# Redesigning a minibinder against a bacterial PIN domain-containing protein

The target was a bacterial PIN domain-containing protein: MKKLKLYFDTSIFNFALSDDVPEERDVTLKLLNEVRSSRYEVYISEVVVIEVNRASREKAKSLTELIDEIAVEELSVDGDVLELAKRYIAEGIIPERYEDDALHIAVASINNLDAIISWNFAHIVKLKTKKGVVGINAIFGYKEIEIYSPWEVID

The starting minibinder was: MSSSSSERVERLVEEIESFLRENFPGSRNLVFLYILEKAGPAELEDRLERFLERLIRKRERARR

A model of the two together, with the target as the first chain:
Amino acid sequence: MKKLKLYFDTSIFNFALSDDVPEERDVTLKLLNEVRSSRYEVYISEVVVIEVNRASREKAKSLTELIDEIAVEELSVDGDVLELAKRYIAEGIIPERYEDDALHIAVASINNLDAIISWNFAHIVKLKTKKGVVGINAIFGYKEIEIYSPWEVID
Amino acid sequence: MSSSSSERVERLVEEIESFLRENFPGSRNLVFLYILEKAGPAELEDRLERFLERLIRKRERARR
Repeated sequence: MKKLKLYFDTSIFNFALSDDVPEERDVTLKLLNEVRSSRYEVYISEVVVIEVNRASREKAKSLTELIDEIAVEELSVDGDVLELAKRYIAEGIIPERYEDDALHIAVASINNLDAIISWNFAHIVKLKTKKGVVGINAIFGYKEIEIYSPWEVID
Repeated sequence: MSSSSSERVERLVEEIESFLRENFPGSRNLVFLYILEKAGPAELEDRLERFLERLIRKRERARR
């Protein structure tokens, strides 16, 4: 059976290391254990790398070690990704100041992944975003992509 | 008197450029360009070092 191709944004790794939200951390750690058991094909992108590099030295080290521990593939951001992300912003799906969120969705969409998994309820895991992305992706000829929180993936 | 930090940054930039050319020809360098454009002077060397370490690990994963 073919594995689901899942995109993880940076929030997945942040929550795995968080002491503030233990229930979400436990869910995230369970998801990462399923990844370690090769249940999924997991992808990150240069957007995650940029966000990790922007963190404090101590936080960036911890995030990098976690990401390197699991088997992930890193997707590049190219001109097509930038164009699609700009379209999400122009259509009002993602606020302009949150361009990184639009880039996460765009890179996953262009690479024909099955789902985006994120804890970002403000901009990514949100009905407005799910509906808008479906519409824009159809116009650009990209595959419909699902958007879930880790709650919806485990079990 | 020259700045040893500026000299270290220049060497890191050359090393990163060389590494990318040798190991990832034709790839976009969005992260590298982002660091060069956005990192403050006090942080630039550290962020470039972290990026180079990432590239080395990426090459090691590709060889497995």

All structures and binding outcomes here are computer predictions, not measurements.

## The binder's outer helices

The first variant, R61->M in the binder's third helix, was predicted to be neutral. It traded a charge for a hydrophobic side chain, but the model could not confidently place either version on the target. The starting design remained the current lead.

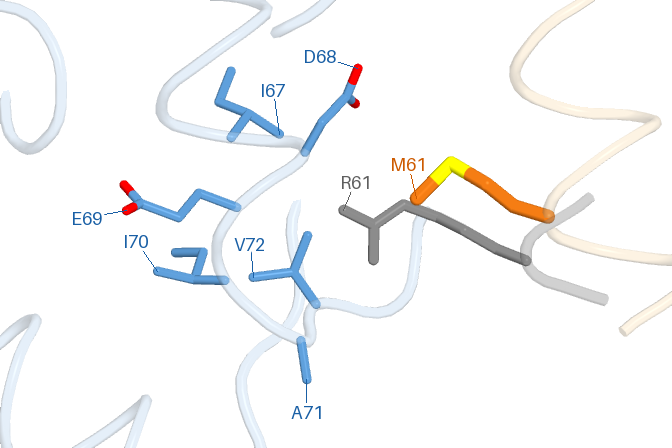
R61->M near target D68 and E69, with the old side chain in gray, the new one in orange and target residues in blue. Here and below, any dashes link polar atoms that lie close in one sampled model; the text goes by what most predictions agree on, which may be fewer bonds.

D46->M, in the same helix, weakened predicted binding. An acid was removed, but with the docking still uncertain, no contact could explain the decline.

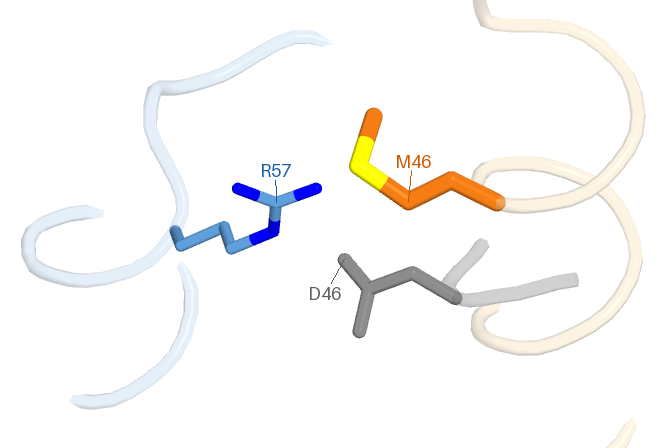
D46->M beside target R57.

Next door, R47->K was predicted to be deleterious. The positive charge was preserved, and again there was no reliable interface to interpret.

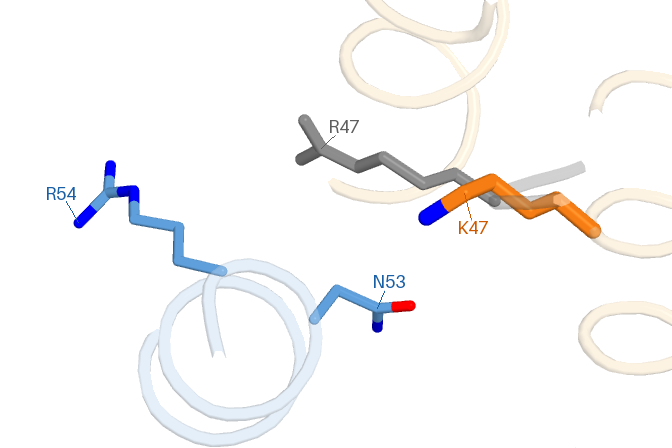
R47->K with target N53 and R54.

V13->I, in the first helix, left predicted binding about the same. The slightly larger side chain did not settle where the binder sat.

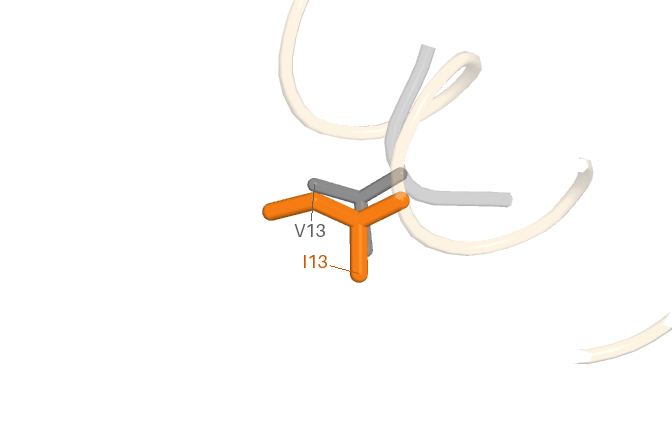
V13->I, with no target residue close enough to show.

## The start of the second helix

L30->Y made predicted binding far stronger and became the current lead. The binder now had a defined position, with its Y30 nestled against target E46, I50, V77 and L82 and its backbone hydrogen-bonded to target E46. The broad aromatic ring probably covered this largely hydrophobic patch better than leucine could.

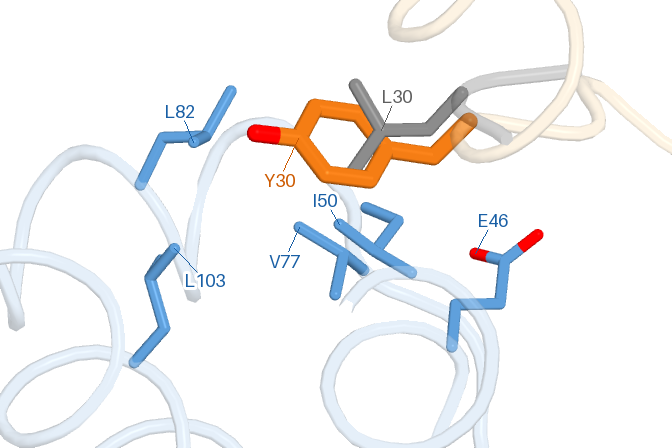
L30->Y among target E46, I50, V77, L82 and L103.

The neighboring replacement, V31->I, was predicted to be severely damaging. Isoleucine touched target E46, V49 and I50 just as valine had, but binder Y30 lost its backbone hydrogen bond to target E46. One extra carbon may have been enough to prop this end of the helix away from the surface.

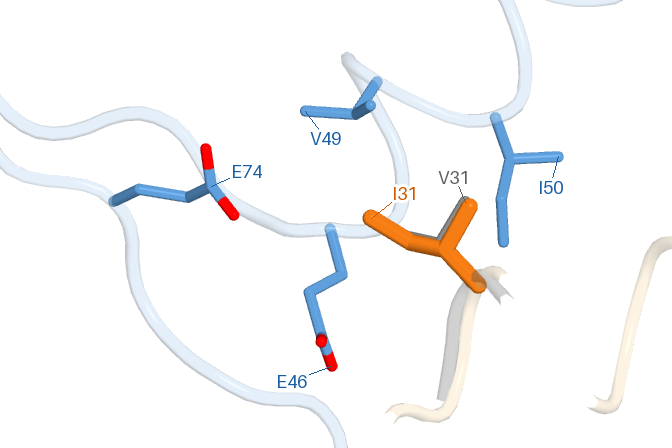
V31->I against target E46, V49 and I50.

## The third helix and the loop before the second

With R50->D in the third helix, the design was far less likely to bind, by the model. The arginine had hydrogen-bonded to the backbone of target N53 and A55 and rested against target R57 despite their like charges. An acid might seem a better partner for that target arginine, yet the short aspartate left the binder without a dependable placement.

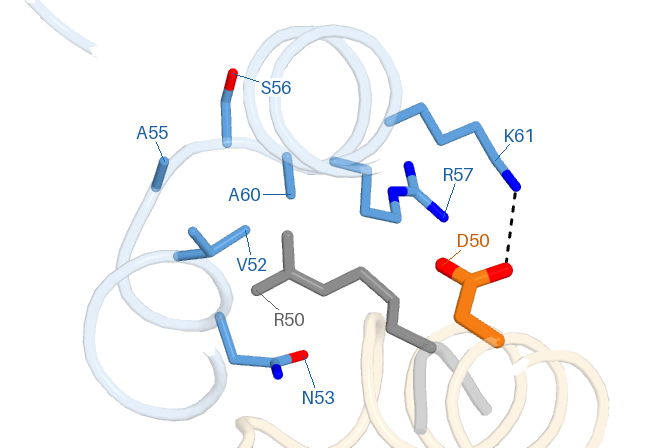
R50->D near target N53, A55 and R57.

N29->I, in the loop, was predicted to be tolerated. Both side chains only grazed target E46. Elsewhere, binder R28 gained a salt bridge to target E74, binder V31 a backbone hydrogen bond to target E46, and binder R57 contact with target D68. These additions brought no overall advantage, and the current lead stood.

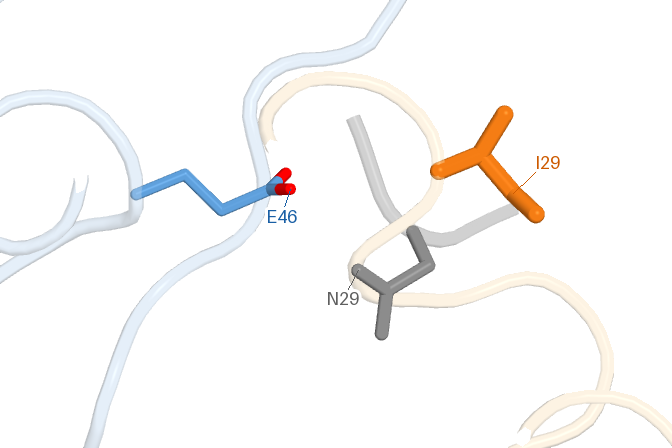
N29->I beside target E46.

Predicted binding was also essentially unchanged by E49->D in the third helix. The glutamate had only brushed target R57, whereas the shorter aspartate formed a salt bridge with it. Surface charge pairs compete with water, which may be why this one added so little.

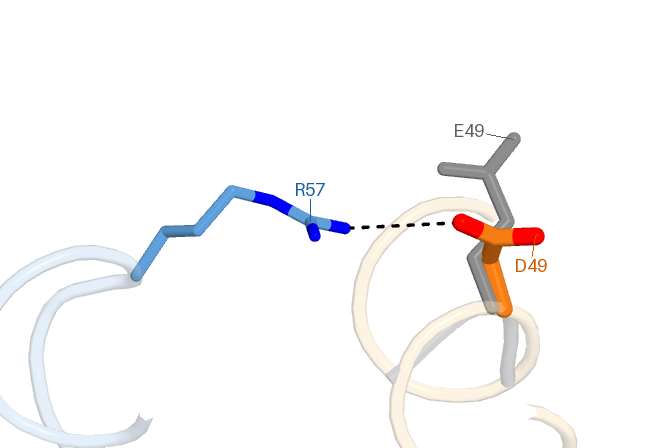
E49->D facing target R57.

Back in the loop, N29->D made predicted binding much weaker. The asparagine had hardly met target E46, yet with aspartate the whole docking became uncertain. Since isoleucine had been tolerated here, the likely problem was a negative charge beside the target's glutamate. Even a residue that contributes little can constrain a design.

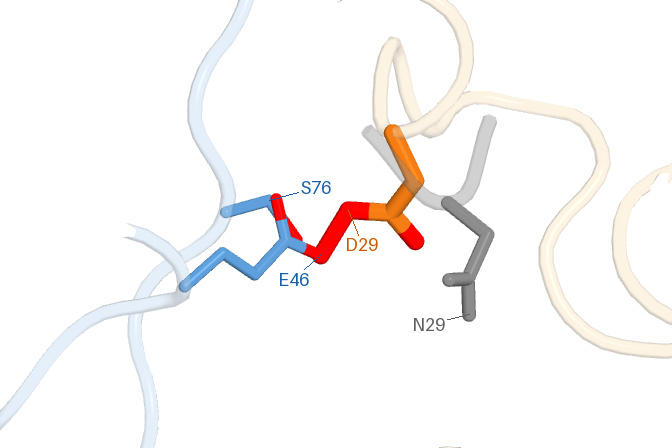
N29->D near target E46 and S76.

R28->Q, one step along the loop, was predicted to be neutral and was not kept. The arginine had no consistent partner, while glutamine lay against target D78. A positive charge appeared dispensable here, despite the acidic surface nearby.

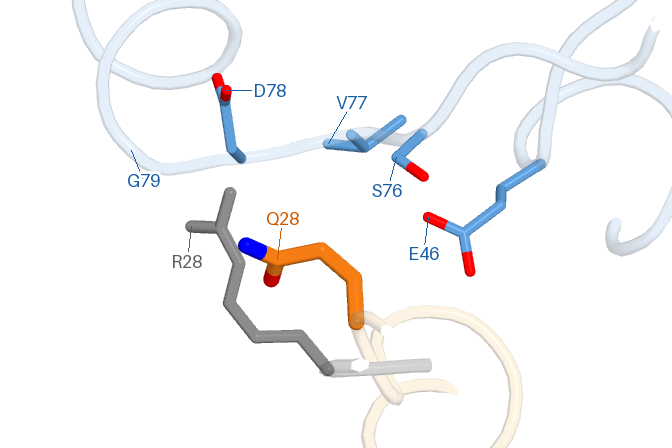
R28->Q near target E46, V77 and D78.

R47->K came up again, now in the design carrying Y30, and was predicted to be strongly deleterious. The third-helix arginine had lain across target N53 and R54, with its own backbone hydrogen-bonded to N53. Lysine bonded to the backbone of target N53 instead but lost that packing, and binder I35 also lost touch with N53. Arginine's flat, extended end group seemed to supply a fit that charge alone could not.

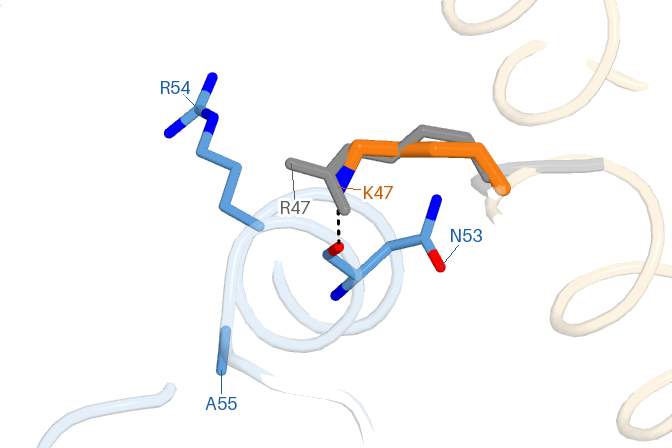
R47->K alongside target N53, R54 and A55.

## The second helix opposite target E46 and I50

V31->A was predicted to be beneficial, and it joined Y30 in the current lead. Alanine gave up valine's contact with target V49, stayed against E46 and I50, and made a backbone hydrogen bond to E46. Binder F51 now reached target V49. With isoleucine worse than valine and alanine better, the trend suggested that a small side chain let the helices sit closer together.

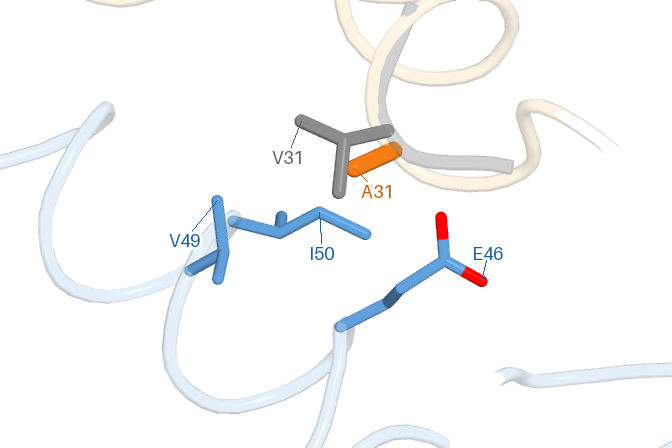
V31->A against target E46, V49 and I50.

## Along the face of the third helix

R50->F made little difference to predicted binding and was not carried forward. Arginine's hydrogen bonds to the backbone of target N53 and A55 gave way to ring contacts with target A60 and K61. The new packing plausibly made up for the lost bonds, so neither those bonds nor the positive charge appeared essential.

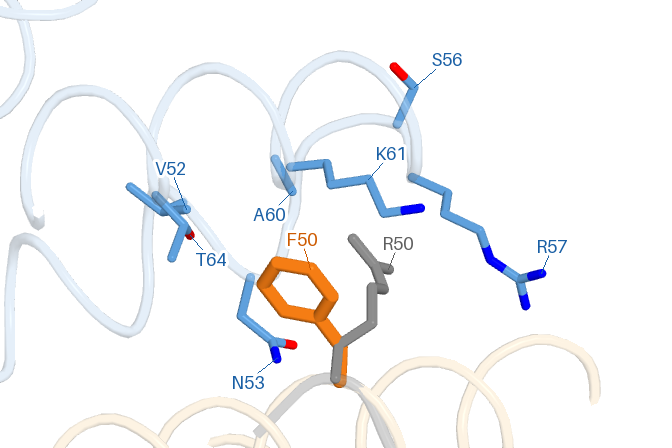
R50->F near target N53, R57, A60 and K61.

At the same position, R50->E sharply weakened predicted binding. The hydrogen bonds to target N53 and A55 disappeared, glutamate found no lasting partner, and the binder docked differently. Both acids had now fared badly where phenylalanine was tolerated, which pointed to negative charge. An acid may have been poorly suited to the target's backbone oxygens, or to the binder's own nearby D46 and E49.

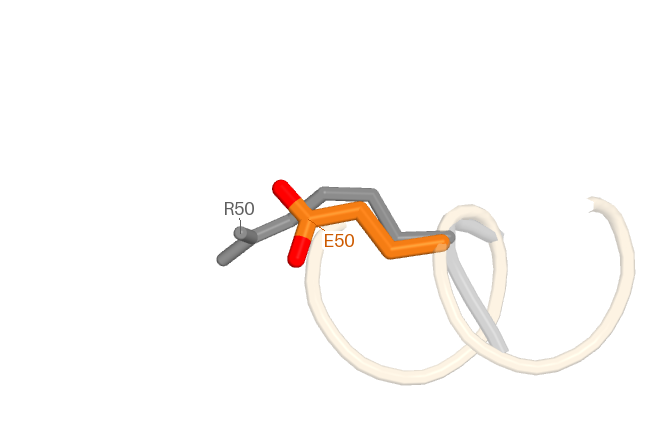
R50->E, with the old binder overlaid on the new pose and no target residue close enough to show.

K58->L, farther along the helix, left the design less likely to bind, by the model. Leucine still touched target E74 but could not reproduce lysine's salt bridge. Binder R28 left target D78 for E46 and E74, forming a salt bridge with E74 and a hydrogen bond to its backbone. That rearrangement apparently did not compensate, and the lysine stayed.

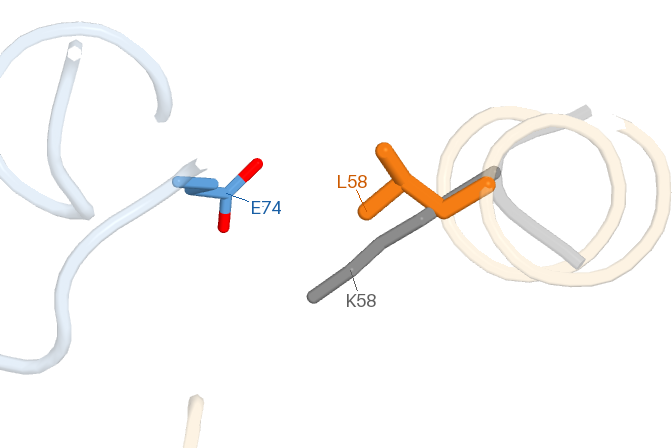
K58->L beside target E74.

The binder replacement R54->H was predicted to be advantageous and entered the current lead. Histidine kept arginine's contact with target V49 and exchanged its salt bridge to target E74 for a hydrogen bond. Binder R61 then gained a salt bridge to E74. The compact ring may have made room for this additional partner while still engaging the acid itself.

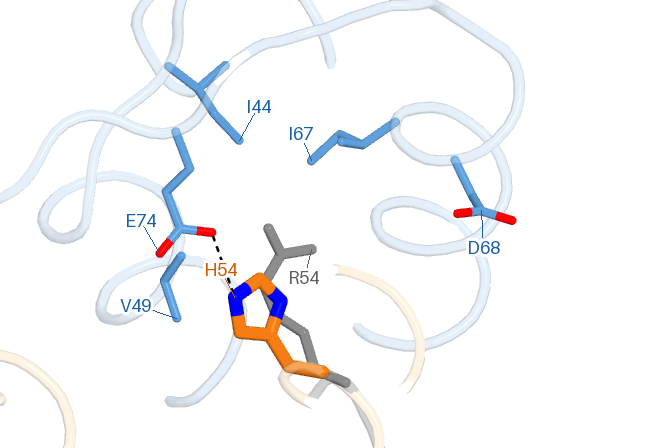
R54->H among target V49, I67, D68 and E74.

## The interface as a whole

The best design combined L30->Y + V31->A + R54->H. It had a confidently modelled interface and far stronger predicted binding than the start.

Its sequence was: MSSSSSERVERLVEEIESFLRENFPGSRNYAFLYILEKAGPAELEDRLERFLEHLIRKRERARR

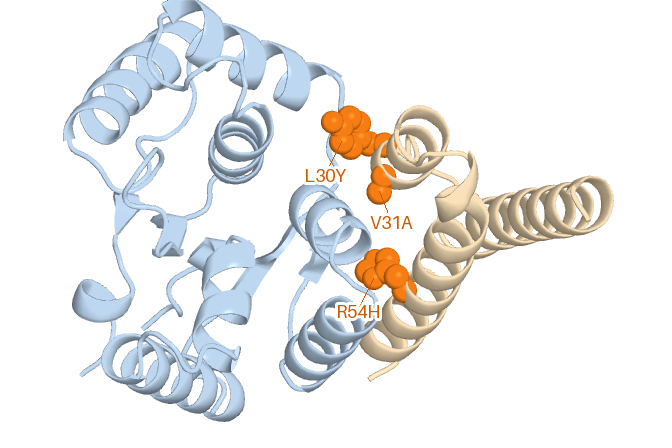
The final complex, with the target in pale blue, the binder in pale orange and the side chains that differ from the start as orange spheres.

Above all, the predictions favored a large residue beside a small one at the start of the binder's second helix. Tyrosine at 30 covered target I50, V77 and L82, alanine at 31 fitted against target E46 and I50, and both backbones hydrogen-bonded to E46.

On the binder's third helix, they favored arginine at 47 against target N53 and R54, and accepted either arginine or phenylalanine at 50. Around target E74, the preferred partners were histidine at 54 and lysine at 58, joined by arginine at 61. Binder D46 and E49 paired with target R57, binder R57 and R61 with target D68, and binder Y34, I35 and F51 added packing, although the value of these supporting contacts was not isolated.

The predictions argued against extra bulk at binder position 31, acids at 29 or 50, lysine at 47, and a hydrophobic substitute for the lysine at 58.